How does a binder grip a surface that is partly oily and partly charged? Our target, a four-helix bundle protein from an archaeon, poses just that problem. Its helices display aromatic rings and leucines beside lysine and glutamate, and an adjoining loop adds lysine, tyrosine and histidine. Covering the oily groups displaces water favorably, but polar groups buried along with them need new partners.

Here is the target: MVVMSLVNIERGILNFGVYKELFPLVINTYKFLEENKSSINDNFIFQETISNLINILSFLSKGYNKYHSNEKSLLYSYSRDCVSTTQSNLLILSEINKDLSKDKILFFYNQFEEKIKYFNGLIKKIEENKK

And here is our starting nanobody: QVQLVETGGGLVQAGGSLRLSCVASGGTSRIGSNGWFRQAPGKERDFVAGIIVSNGFTYYQDSVKGRFTISRDNAKNTVYLQMNSLKPEDTAVYYCKAEAREGSRSRRIDEVWGRGTLVTVSS

Every structure and every verdict on binding is computed, not measured. Numbering runs sequentially along each chain, without an antibody scheme. Each step edits the best design so far, which we call the reference.

## Step 1: Position 57

We begin in the binder's CDR2, with tyrosine in place of Phe57. The prediction places it far below the reference. Phenylalanine rests against target Phe59 and Tyr78, whereas the variant finds no reliable pose. The added hydroxyl may suit this aromatic patch poorly, but we have no contacts to confirm that.

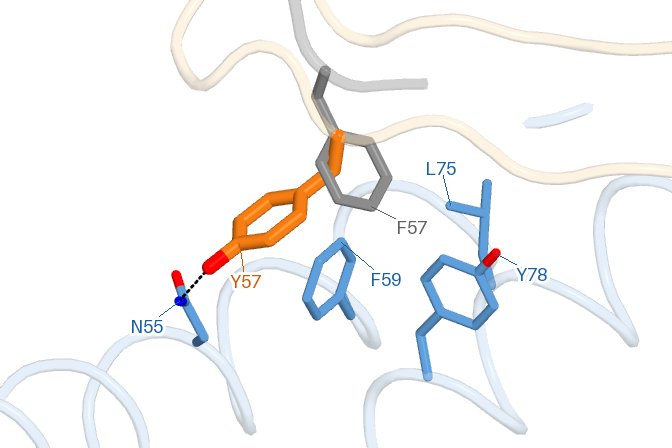
Tyrosine (new, orange) in place of Phe57 (old, gray), with target Asn55, Phe59, Leu75 and Tyr78 (blue). These views use one predicted model apiece and draw its polar contacts as dashes; only those that persist from model to model count as bonds in the text.

## Step 2: Position 59

Tryptophan in place of Tyr59, also in CDR2, is predicted to make binding far weaker. This tyrosine does two jobs: it hydrogen-bonds to target Lys66 and Glu71, and packs against Glu71, Leu74, Leu75 and Tyr78. With tryptophan, no convincing complex forms. Its larger ring, lacking the hydroxyl, plausibly cannot do both.

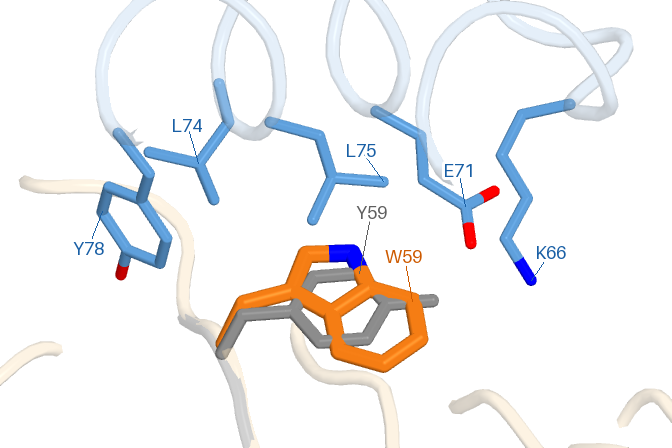
Tryptophan in place of Tyr59, overlaid on the reference pose, with target Lys66, Glu71 and Tyr78.

## Step 3: Position 57

Relative to the reference, lysine in place of Phe57 is expected to bind worse. The binder adopts a different pose, with the lysine against target Phe107 instead of Phe59 and Tyr78. A flexible, charged chain seems a poor substitute for a ring among rings.

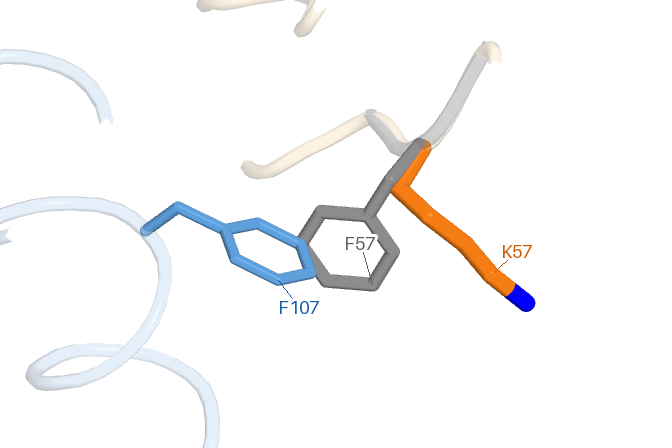
Lysine in place of Phe57 near target Phe107, with the old binder overlaid on the new pose.

## Step 4: Position 99

For glutamine in place of Glu99, in CDR3, the model reports greatly impaired binding. Glutamate forms a salt bridge with target Lys66, although it also sits near the like charge of target Glu71. Neutral glutamine leaves the pose uncertain, suggesting that the attraction outweighs the repulsion.

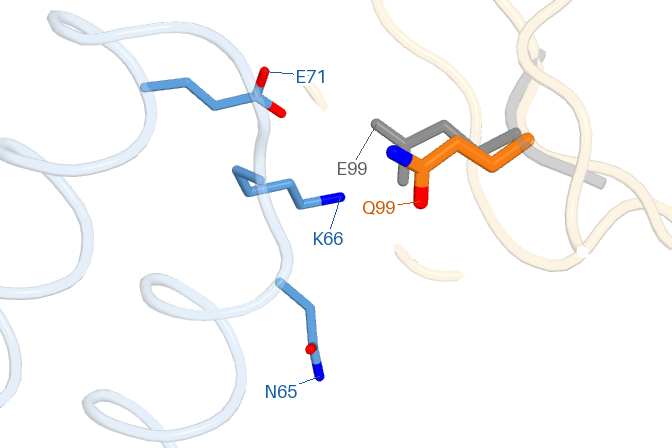
Glutamine in place of Glu99, overlaid on the reference pose, with target Asn65, Lys66 and Glu71.

## Step 5: Position 111

Isoleucine in place of Glu111, further along CDR3, falls far below the reference in predicted binding. Glutamate lies against Tyr67 and His68 in the target's loop and hydrogen-bonds to that histidine. Isoleucine's side chain cannot make this bond, which may be why no dependable pose emerges.

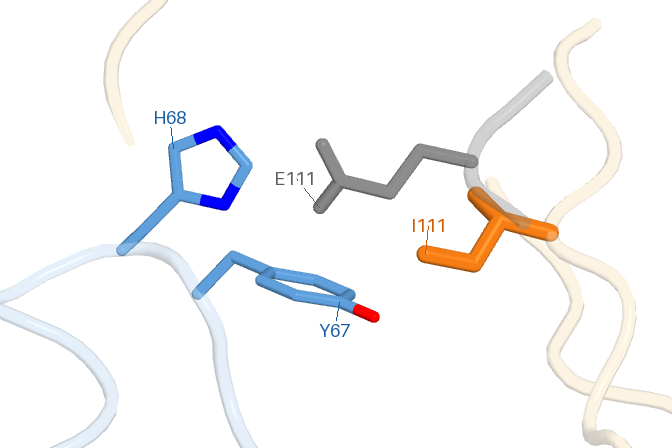
Isoleucine in place of Glu111, with target Tyr67 and His68.

## Step 6: Position 97

Arginine in place of Lys97, in CDR3, is predicted to strengthen binding. Both residues form a salt bridge with target Glu71, and arginine also comes near the positive charge of target Lys66. Its broad guanidinium group may engage the carboxylate well enough to offset that repulsion. We carry Arg97 forward in the new reference.

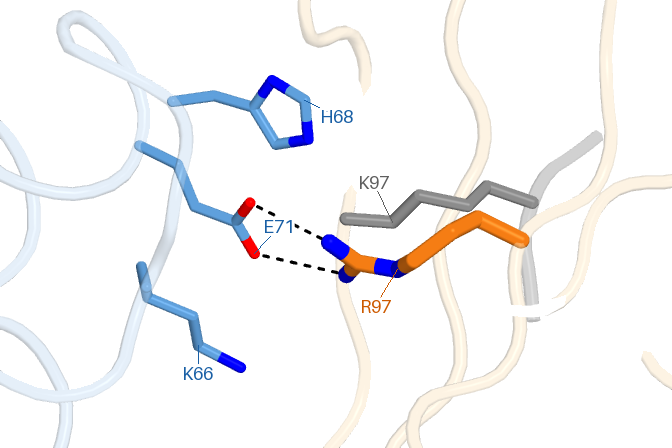
Arginine in place of Lys97, with target Lys66, His68 and Glu71.

## Step 7: Position 111

Against this reference, tyrosine in place of Glu111 is expected to bind far worse. The pose changes: where glutamate met target Tyr67 and His68, tyrosine leans on target Lys102 and hydrogen-bonds to its backbone. Being able to form a hydrogen bond is apparently not enough at the loop; size or charge may matter too.

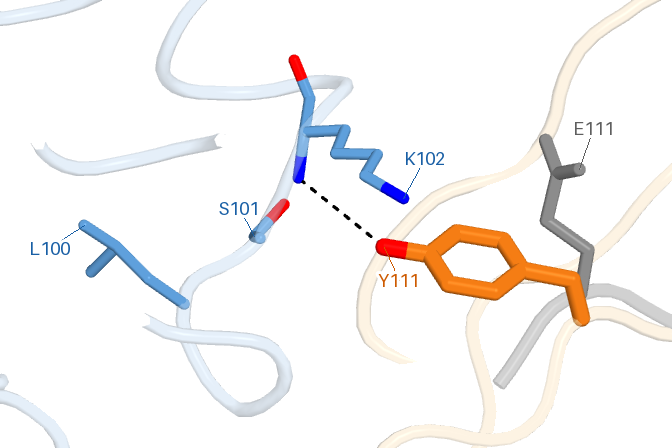
Tyrosine in place of Glu111 near target Leu100, Ser101 and Lys102, with the old binder overlaid on the new pose.

## Step 8: Position 59

For arginine in place of Tyr59, the model returns severely impaired binding. We might imagine arginine pairing with target Glu71, but no trustworthy pose appears. Tyrosine also covers target Leu74, Leu75 and Tyr78, where a charged group is probably unwelcome.

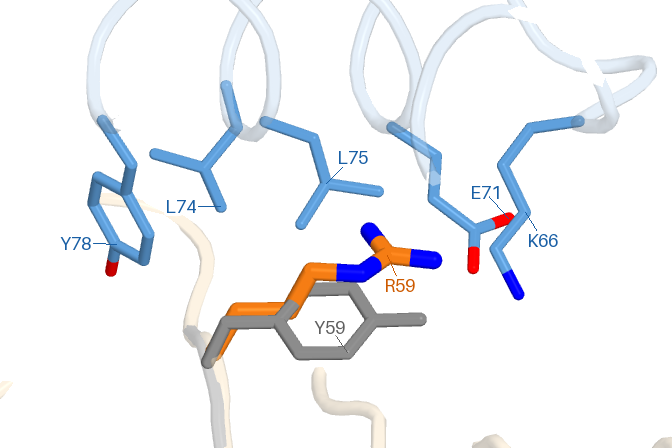
Arginine in place of Tyr59, overlaid on the reference pose, with target Glu71, Leu74, Leu75 and Tyr78.

## Step 9: Position 59

The calculation puts serine in place of Tyr59 far below the reference, and cannot place the binder with confidence. Serine keeps a hydroxyl, but is presumably too short to reach target Lys66 and Glu71 or to cover the leucines.

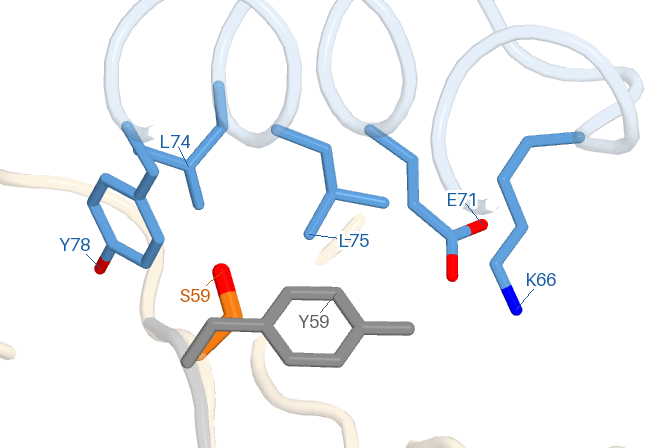
Serine in place of Tyr59, overlaid on the reference pose, with target Lys66, Glu71, Leu74 and Leu75.

## Step 10: Position 59

Leucine in place of Tyr59 is predicted to leave the binder far less potent. Again the pose is unresolved. Leucine could suit the target's oily Leu74 and Leu75, but offers neither a flat ring nor a hydrogen bond to Glu71. Hydrophobicity alone seems insufficient.

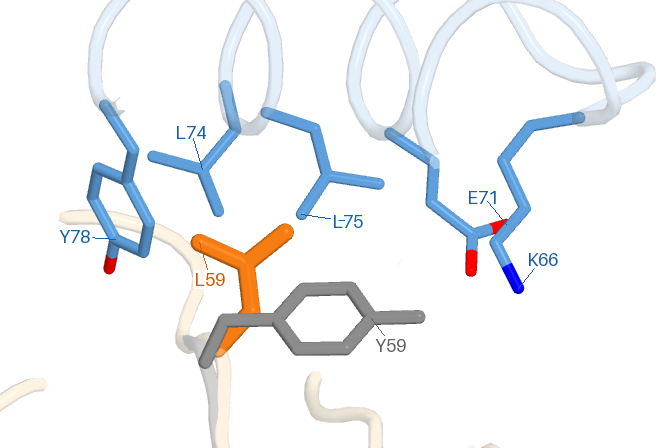
Leucine in place of Tyr59, overlaid on the reference pose, with target Glu71, Leu74 and Leu75.

## Step 11: Position 111

Compared with the reference, lysine in place of Glu111 is expected to bind much worse. Lysine only grazes target Tyr67 and gives up His68. Two other hydrogen bonds vanish: from binder Tyr59 to target Lys66, and from the backbone of binder Ile109 to target Tyr67. Reversing one charge appears to loosen its surroundings too.

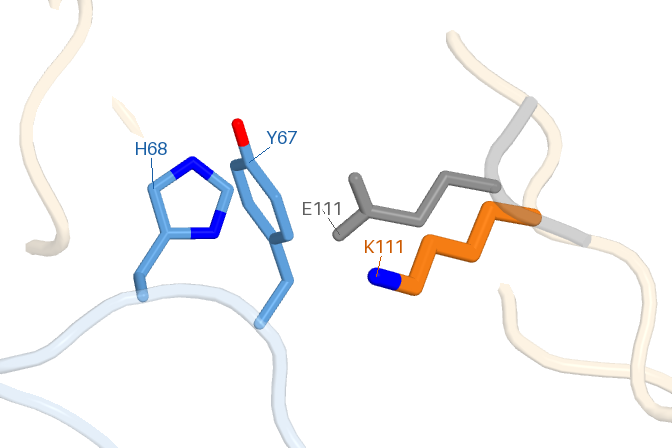
Lysine in place of Glu111, with target Tyr67 and His68.

## Step 12: Position 59

With glycine in place of Tyr59, modelled binding is sharply impaired. No side chain remains for tyrosine's hydrogen bonds or packing, and no credible pose results. Since larger and smaller replacements both fare badly, tyrosine's combination of ring and hydroxyl looks important.

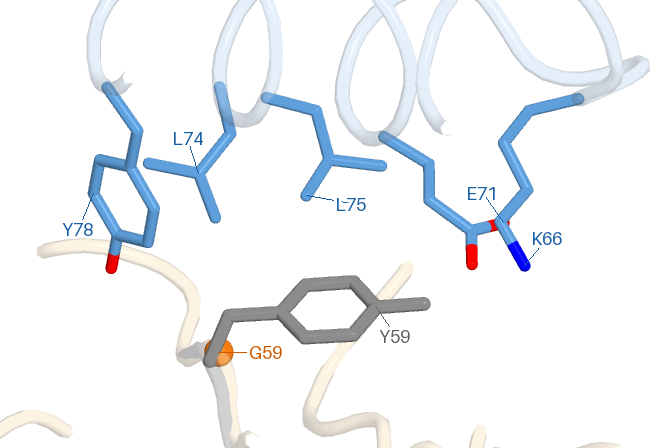
Glycine in place of Tyr59, overlaid on the reference pose, with target Lys66, Glu71 and Tyr78.

## Step 13: Position 33

Leucine in place of Ser33, in CDR1, ranks above the reference in predicted binding. Serine hydrogen-bonds to target Lys66, while leucine makes no lasting contact with the target. That lysine also loses its hydrogen bond with binder Tyr59 and its packing against binder Glu99, though the salt bridge survives. These contacts do not explain the gain. Leu33 joins Arg97 in the reference.

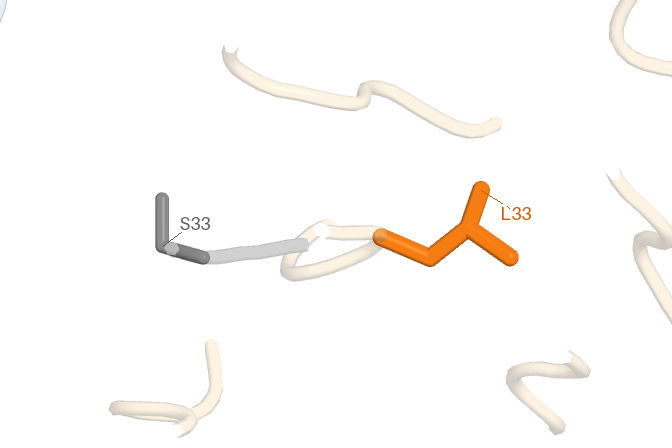
Leucine in place of Ser33, with the old binder overlaid on the new pose and no target residue close enough to draw.

## Step 14: Position 57

Tyrosine in place of Phe57, now alongside Leu33 and Arg97, is predicted to weaken binding. This time the ring does settle against target Phe59 and Tyr78, just as phenylalanine does. Its hydroxyl gains no hydrogen bond to the target, so it may shed water without compensation.

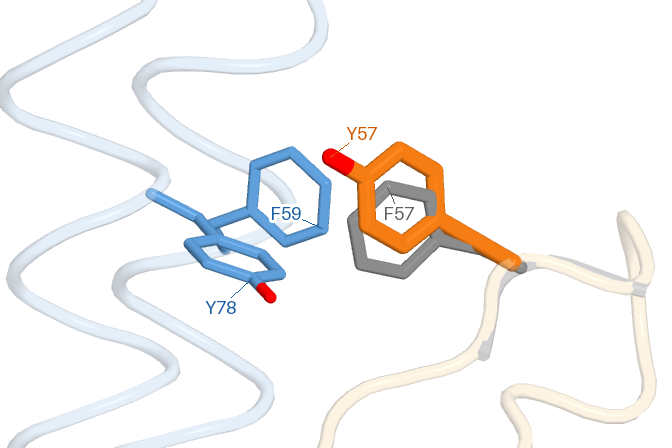
Tyrosine in place of Phe57, with target Phe59 and Tyr78.

## Step 15: Position 57

Relative to the reference, arginine in place of Phe57 is expected to bind far worse. Arginine can stack on rings such as target Phe59 and Tyr78, yet here it yields no reliable pose. Together with lysine and tyrosine, it suggests that this patch prefers a nonpolar partner.

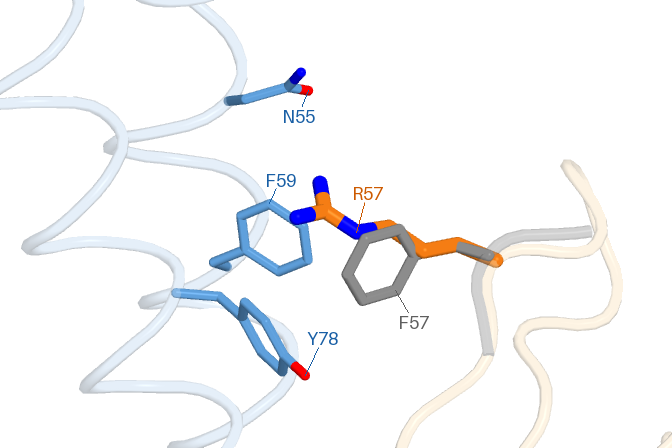
Arginine in place of Phe57, overlaid on the reference pose, with target Asn55, Phe59 and Tyr78.

## What this target wants

The best design carries leucine in place of Ser33 and arginine in place of Lys97. It is predicted to bind far better than the start, with a confidently modelled interface.

Its sequence is: QVQLVETGGGLVQAGGSLRLSCVASGGTSRIGLNGWFRQAPGKERDFVAGIIVSNGFTYYQDSVKGRFTISRDNAKNTVYLQMNSLKPEDTAVYYCRAEAREGSRSRRIDEVWGRGTLVTVSS

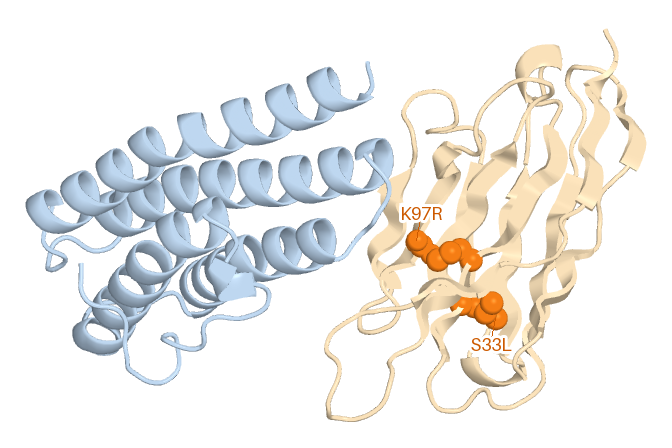
The final complex, with the target pale blue, the binder pale orange, and binder Leu33 and Arg97 as orange spheres.

On the target's helices, the predictions favor two binder rings: phenylalanine at 57 against target Phe59 and Tyr78, and tyrosine at 59 to cover the leucines while hydrogen-bonding to Glu71. They favor complementary charges, with binder Arg97 facing target Glu71 and binder Glu99 facing target Lys66. At the loop, they favor binder Glu111 bonded to target His68, and at binder position 33 they prefer leucine to serine, for reasons that remain unclear.

Untested supporting contacts include the binder's framework Phe37 and Trp113 against target His68, and its Ile109 backbone bonded to target Tyr67.

The predictions argue against adding polarity at binder position 57, replacing Tyr59, neutralizing Glu99, or making Glu111 oily, aromatic or positive.